# Minibinder variants against a Streptomyces nicotinamidase

An arginine on a strand of Streptomyces nicotinamidase marks this site, alongside a phenylalanine and several loops carrying acidic residues. The binder is an 88-residue, three-helix minibinder. All structures and binding effects here are computed, not measured.

Target sequence: MSRGLIVVDVQKDFCEGGSVPVAGGARIATAIAELVERSADGDYQYVVATRDHHIDPGGHFSSNPDFKDSFPVHCVAGGEGGEFHPNFAPTVAGGKVDAVFFKGAHSASKSGFEGTDAEGTSLADWLRARGVKNVDVVGIATDHCVRATALDAAAAGFGTRVRLDYSVGVAPDTVASTLGDFRRAGIAVSGEVPVSG

Starting binder: SAEMAREEAAMTNAERRVRIALVQEDMRYAAKLLRKTEAELAAVQNSGRAGSPGGKAEIAKLQKQIRTIKGVAQLYQERYERLRSLLQ

The two are predicted to dock like this:
């Protein structure tokens, strides 16, 4: 039936040169843009993107981060670091991405399902209103926001697949743990794990 | 910033239109978040717990958030106006 693509957090701060960089981020931004551009004619009826947009996220920001629950300052609202990566931004602006969901104003908000579009509509409600039953999840990072988004999609009742060849992860051990979580949650995976680090 | 202004001045009009479209979305989101946060503040201020230590702390937190959101909204408005003024 209707299938959606959720592009998670393809933002400057999560790519090379950013404050919380994930190796391979720029490459995956290009790959995702190409996927979205070629999918305009059929593979996905709807494409959405999520992004961190932090106003006052509390302990999520830390000068002594554990890189699990806390991180350096990143994706600050109004800052350049929170912008979509230049390899992906034109695809968003060009109308190939149907909606953007902002998350993390006052919390960590790792999952795109905690986000809302500019009208205040949640990601789940937006997708359901359009008859979406199945979603693919791609983006940054496999073992963090992609993981959280995929788990929430499955918990919300969407048939969920993570396309690993369009995702980048932070560390091999957390990626491996994440794949186990996907299996236990009934989340399908495709492609190979592009782990860098 | 001077670096951001220099980058904007060096863009093509096609690049500027990309940035304008994206900042308009940011502006809409910031405006919505401001209204939501102001409503939350009013609810606490009008509650029976407004004078309690927990209520006072919550009010101060919400007031700080509102100030931050207003600053962010102003920054987006200024970015939008600069980009629009650069179009031919």
């Amino acid at each position: 039936m209707s299938r959606g693509l959720i592009v998670v957090d393809v933002q400057k701060d999560f790519c090379e040169g950013g404050s919380v960089p994930v190796a391979g981020g720029a490459r995956i931004a290009t790959a995702i843009a190409e996927l979205v551009e070629r999918s305009a004619d059929g593979d996905y009826q709807y494409v959405v993107a999520t992004r961190d947009h932090h106003i006052d996220p509390g302990g999520h920001f830390s000068s002594n981060p554990d890189f699990k629950d806390s991180f350096p300052v990143h994706c600050v609202a109004g800052g350049e670091g929170g912008e979509f990566h230049p390899n992906f931004a034109p695809t968003v602006a060009g109308g190939k991405v149907d909606a953007v969901f902002f998350k993390g104003a006052h919390s960590a908000s790792k999952s795109g399902f905690e986000g809302t579009d500019a009208e205040g509509t949640s990601l789940a409600d937006w997708l359901r209103a359009r008859g979406v039953k199945n979603v693919d999840v791609v983006g940054i990072a496999t073992d963090h926001c992609v993981r959280a988004t995929a788990l929430d999609a499955a918990a919300a009742g969407f048939g969920t697949r993570v396309r690993l060849d369009y995702s980048v992860g932070v560390a091999p051990d957390t990626v491996a743990s994440t794949l186990g979580d996907f299996r236990r949650a009934g989340i399908a995976v495709s492609g190979e794990v592009p782990v860098s680090g | 910033s001077a670096e951001m202004a220099r980058e904007e001045a060096a863009m093509t009009n096609a690049e500027r239109r990309v940035r304008i479209a994206l900042v308009q979305e940011d502006m809409r989101y910031a405006a919505k978040l401001l209204r939501k946060t102001e409503a939350e503040l009013a609810a606490v201020q009008n509650s029976g717990r407004a004078g309690s230590p927990g209520g006072k702390a919550e009010i101060a937190k919400l007031q700080k958030q509102i100030r931050t959101i207003k600053g962010v909204a102003q920054l987006y408005q200024e970015r939008y106006e600069r980009l629009r003024s650069l179009l031919q």

Each step modifies the baseline, meaning the best design so far, and is compared with it. Target residues are labelled as such, and all others belong to the binder.

1. E25L+V72W. E25 on helix 2 lies against target F102 and A118, and V72 on helix 3 against target A77. The predicted interface is worse than the baseline's. L25 trades target A118 for V100, and W72 adds target H53 and I55. The broader contact does not explain the loss, and neither substitution is isolated.

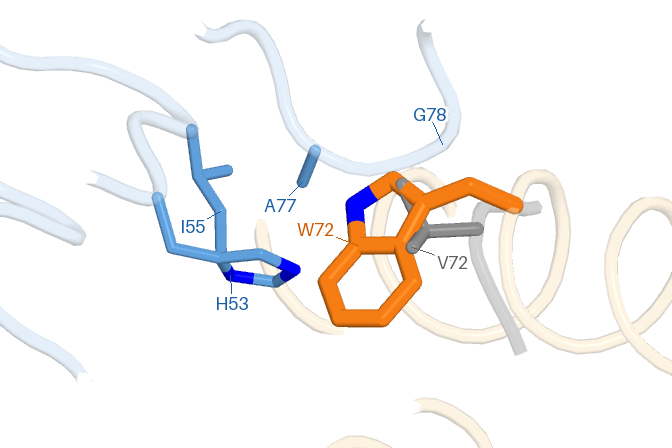
V72W beside target H53, I55, A77 and G78, with the old side chain gray, the new one orange and target residues blue. In every panel, a dashed line is a polar contact in that particular model; the text follows the consensus of the predictions, so the two can differ.

2. V18E+D26K. On helix 2, V18 touches target A93 and D26 forms a salt bridge with target R51. With this pair, predicted binding weakens sharply. The binder cannot be placed reliably, plausibly because lysine turns attraction to target R51 into repulsion, though E18 may contribute.

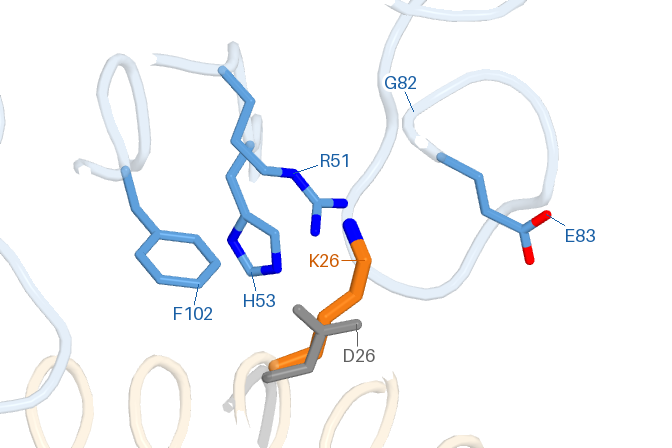
D26K, laid onto the baseline pose, near target R51, H53, E83 and F102.

3. V18E+L75F. V18 rests on target A93, and L75 on helix 3 meets target G78. This variant is expected to come out behind the baseline. Both new residues keep those partners, but R79 loses its hydrogen bond to the target G78 backbone. A charge beside a nonpolar patch, or a bulky ring beside the loop, could be responsible.

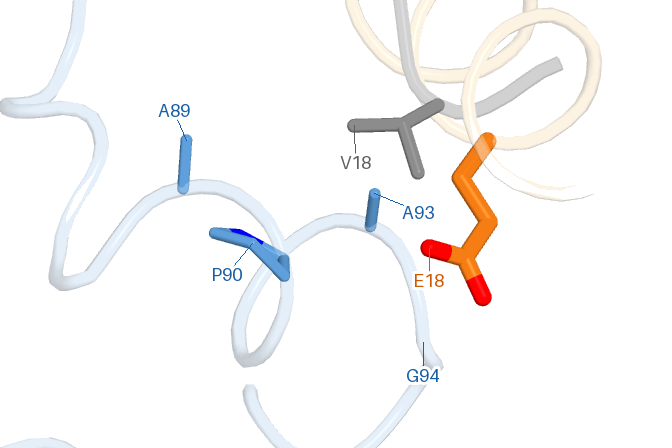
V18E near target A89, P90, A93 and G94.

4. E7K+Y29H. E7 on helix 1 sits near the like-charged target E80, while Y29 on helix 2 contacts target H53, F102 and A118. The modelled grip is about as firm as before, and the baseline stays. K7 forms a salt bridge with target E80 and H29 loses target A118, so a gain may cancel a loss.

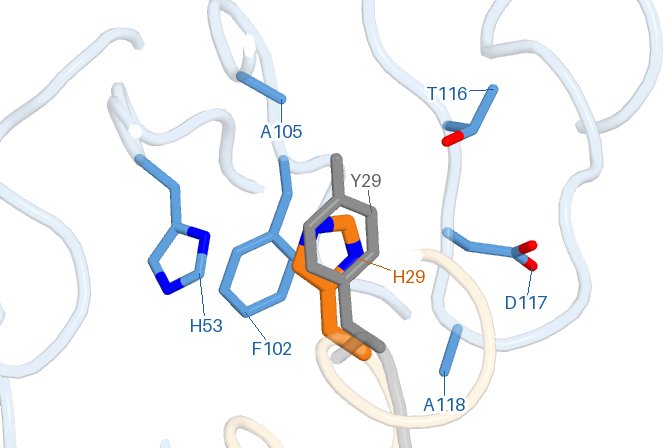
Y29H among target H53, F102 and A118.

5. D26Y+R79H. D26 pairs with target R51, and R79 on helix 3 engages target E83 and the target G78 backbone. The variant is predicted to associate far less readily than the baseline. No dependable pose emerges, probably because two salt bridges are removed at once.

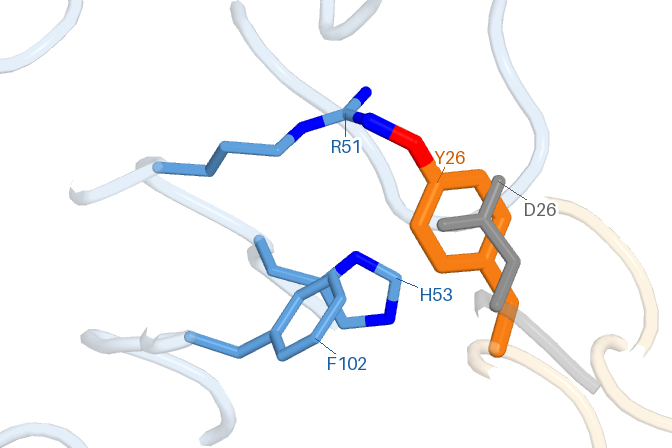
D26Y near target R51, H53 and F102.

6. Y29M+L33I. Y29 contacts target H53, F102 and A118, and L33, a turn further along, meets target I55 and A105. The pair lowers predicted affinity. I33 keeps the same partners, whereas M29 exchanges target H53 for D117. Losing the aromatic ring is a plausible cause, although isoleucine also suits a helix less well than leucine.

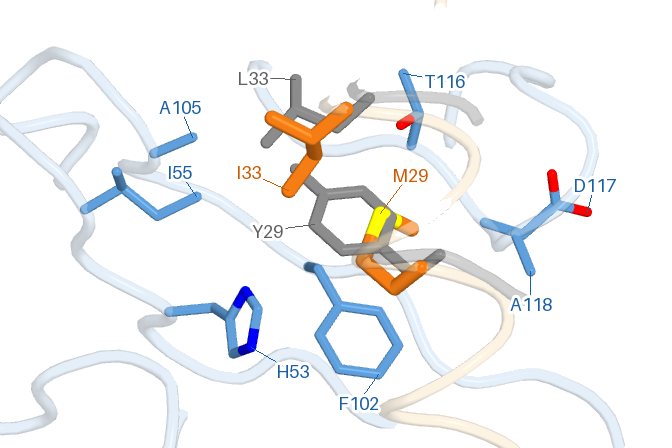
Y29M+L33I with target H53, I55, F102, A105, D117 and A118.

7. A21G+Y76G. A21 on helix 2 grazes target A93, and Y76 on helix 3 hydrogen-bonds to target H53 and the target G78 backbone. The computed interface is worse than the baseline's. Neither glycine holds a contact, and R79 loses its backbone hydrogen bond, though L33 gains target H106. Lost bonds and more flexible helices probably both matter.

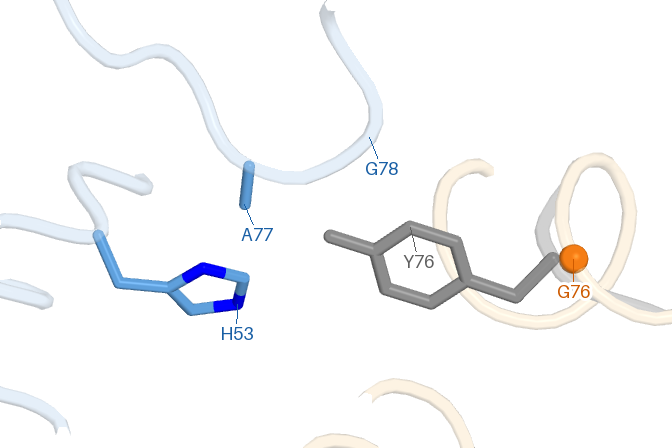
Y76G beside target H53, A77 and G78.

8. D26E+R28A. D26 pairs with target R51, while R28, also on helix 2, only brushes target A118 and E119. With these substitutions, predicted binding improves greatly, and the variant becomes the baseline. E26 keeps the salt bridge and now also lies against target R51 and F102, while A28 skims target A118. Elsewhere, R19 settles against target E83, L33 eases off target I55, and R79 loses its backbone hydrogen bond. Glutamate's extra methylene probably lets it combine charge pairing with close packing, but R28A may share the credit, since alanine favors helices.

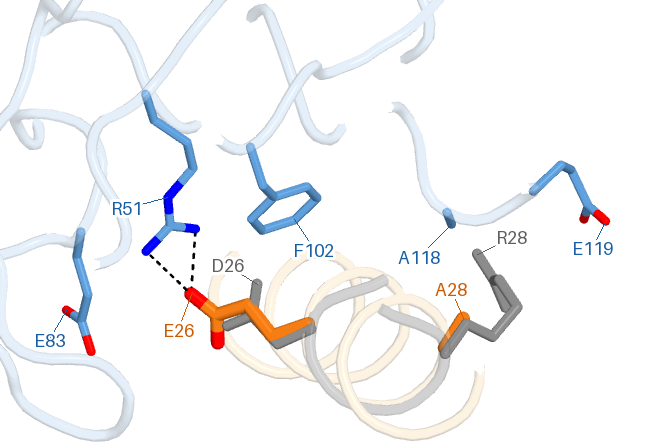
D26E+R28A with target R51, E83, F102, A118 and E119.

9. Y29A+R79Q. Y29 covers target H53, F102 and A118, and R79 pairs with target E83. The prediction puts this variant far behind the new baseline. Its placement is uncertain, which fits the joint removal of a large ring and a salt bridge.

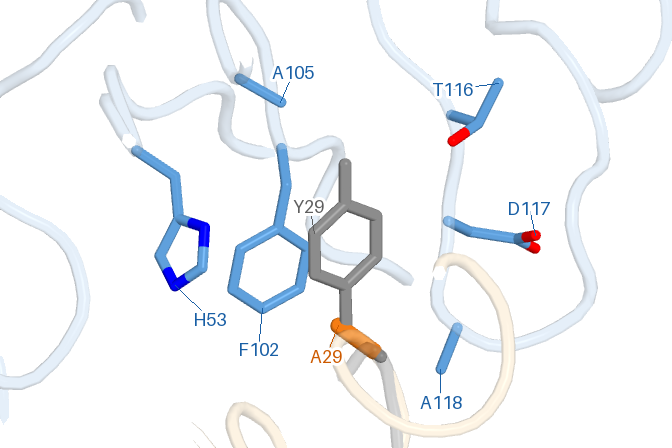
Y29A, laid onto the baseline pose, near target H53, F102 and A118.

10. A21W+Y76H. A21 now rests on target A93, and Y76 both touches and hydrogen-bonds to target H53 and G78. The resulting binder is predicted to grip far less firmly. H76 makes only glancing contact, W21 meets target V92, and L22 leaves target A89, V92 and A93 for target F84. Tryptophan may displace helix 2, while histidine seems too short to replace tyrosine's bonds.

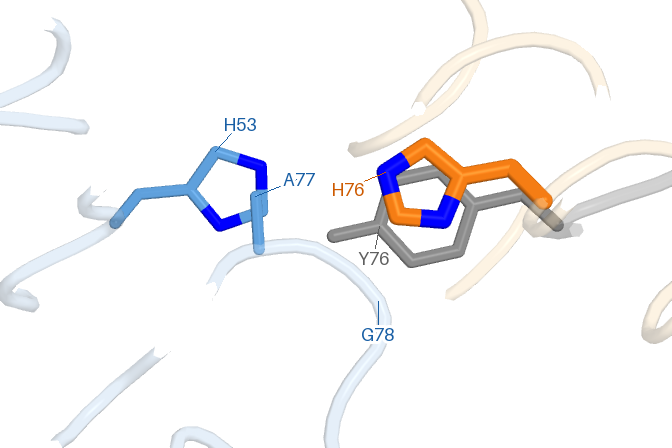
Y76H beside target H53, A77 and G78.

11. L22F+Y29R. L22 on helix 2 nestles among target A89, V92 and A93, and Y29 meets target H53, F102 and A118. In the model, the variant associates far less readily than the baseline. There is no trustworthy pose to interpret, but phenylalanine may overfill the leucine's space, and arginine may suit the aromatic patch poorly.

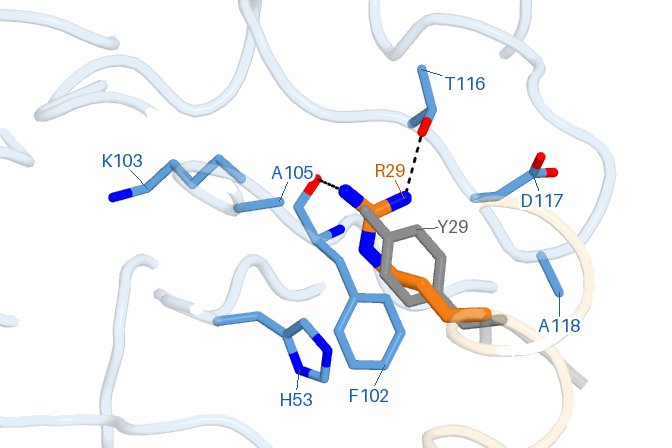
Y29R near target H53, F102, K103 and A118.

12. M4R+R19W. M4 on helix 1 touches target E80, and R19 on helix 2 forms a salt bridge with target E83. Predicted affinity stays about at baseline, and the pair is not kept. R4 forms salt bridges with target E80 and E83 but approaches the positive target K12. W19 lies against target E83 and A89 without charge pairing, so the new bridges may replace the lost one.

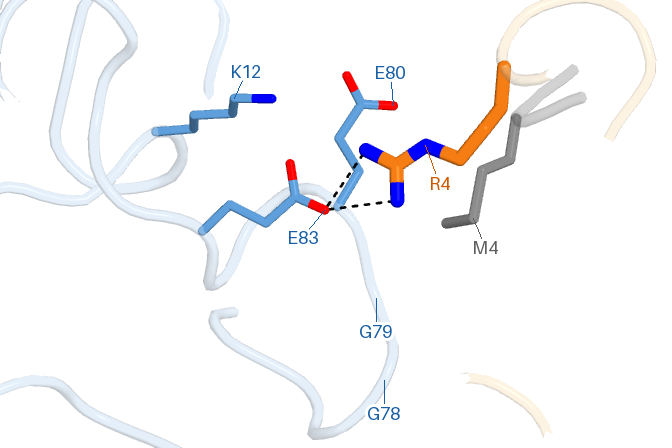
M4R near target K12, E80 and E83.

13. R19W+Y29H. R19 pairs with target E83, and Y29 contacts target H53, F102 and A118. The predicted interface is far worse than the baseline's. W19 touches target E83 and A89 without a salt bridge, and H29 loses target A118. L33 gains target I55 and A105, and Q65 hydrogen-bonds to target D56, but these do not compensate. Each substitution appeared earlier in a neutral pair, which suggests that the added salt bridges in steps 4 and 12 masked their costs.

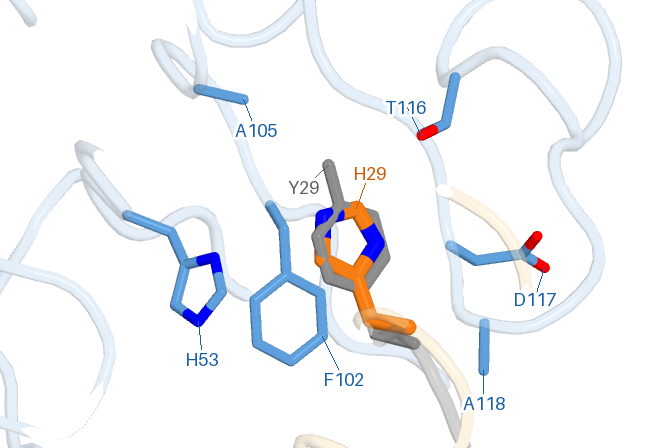
Y29H with target H53, F102, A105 and A118.

14. L33K+Y76W. L33 only skims target I55 and A105, while Y76 hydrogen-bonds to target H53 and G78. With this pair, computed binding weakens greatly. The binder finds no reliable position. Tryptophan is bulkier than tyrosine and lacks its hydroxyl, and lysine brings charge near nonpolar residues, so either could be the cause.

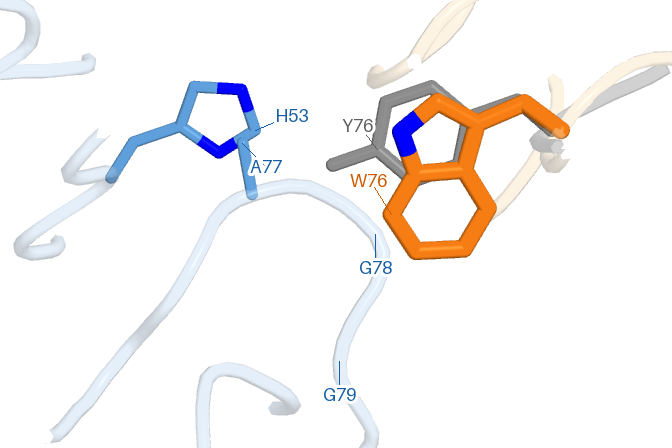
Y76W near target H53, A77, G78 and G79.

15. Y29M+Q65N. Y29 sits on target H53, F102 and A118, and Q65 on helix 3 touches target H106. The variant is expected to trail the baseline. N65 keeps its partner, while M29 again swaps target H53 for D117. L33 gains target A105 and K32 loses target G120. The echo of step 6 points to the missing ring, although Y29M never appears alone.

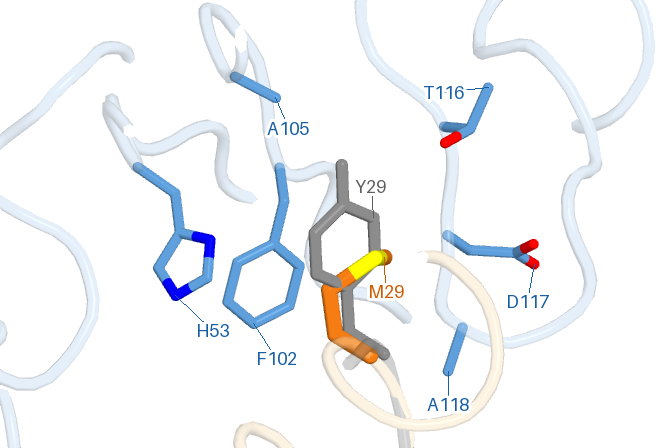
Y29M among target H53, F102, D117 and A118.

16. E8D+T68Q. E8 on helix 1 has no lasting target contact, and T68 on helix 3 touches target I55. The resulting binder is predicted to grip more firmly and becomes the baseline. D8 stays out of the interface, while Q68 keeps target I55 and adds a hydrogen bond to target D56. K64 also gains a salt bridge with target D56, and V72 reaches target I55. Glutamine's longer polar side chain is the likelier cause, though its effect is not separated from E8D.

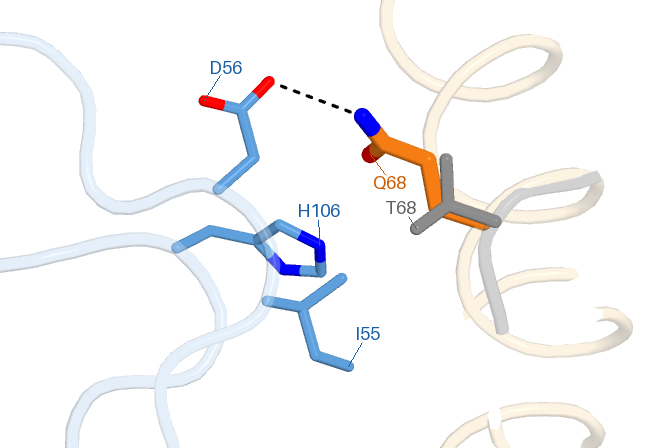
T68Q beside target I55, D56 and H106.

The best design overall carries E8D+D26E+R28A+T68Q. It has a confidently modelled interface and is predicted to bind far better than the start.

Final binder: SAEMAREDAAMTNAERRVRIALVQEEMAYAAKLLRKTEAELAAVQNSGRAGSPGGKAEIAKLQKQIRQIKGVAQLYQERYERLRSLLQ

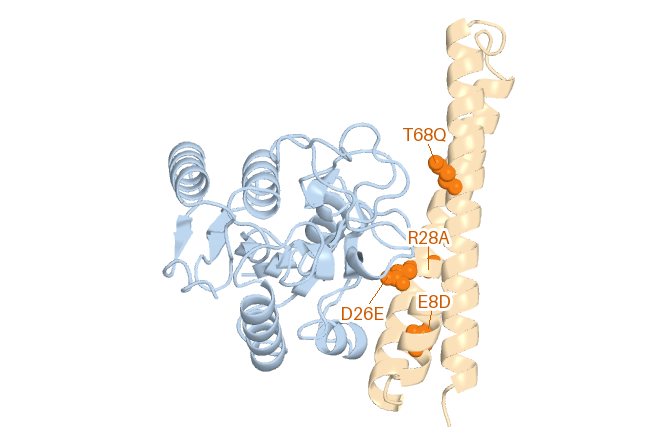
The final complex, with the target pale blue, the binder pale orange and side chains that differ from the start as orange spheres.

The predictions favor an interface carried by helices 2 and 3, though paired substitutions make each position's role an inference. Position 26 wants an acid facing target R51, preferably glutamate, which also reaches target F102. Tyrosine is favored at 29, against target H53, F102 and A118, and at 76, hydrogen-bonded to target H53 and G78. Around these, the favored design has arginines at 19 and 79 for target E83, compact nonpolar residues at 18, 21 and 22 for the helix bearing target A93, and glutamine at 68 with lysine at 64 for target D56.

The predictions argue against losing the acid at 26, replacing either tyrosine, placing an acid at 18, crowding 21, 22 or 72 with aromatic rings, and removing a salt bridge to target E83 without supplying another.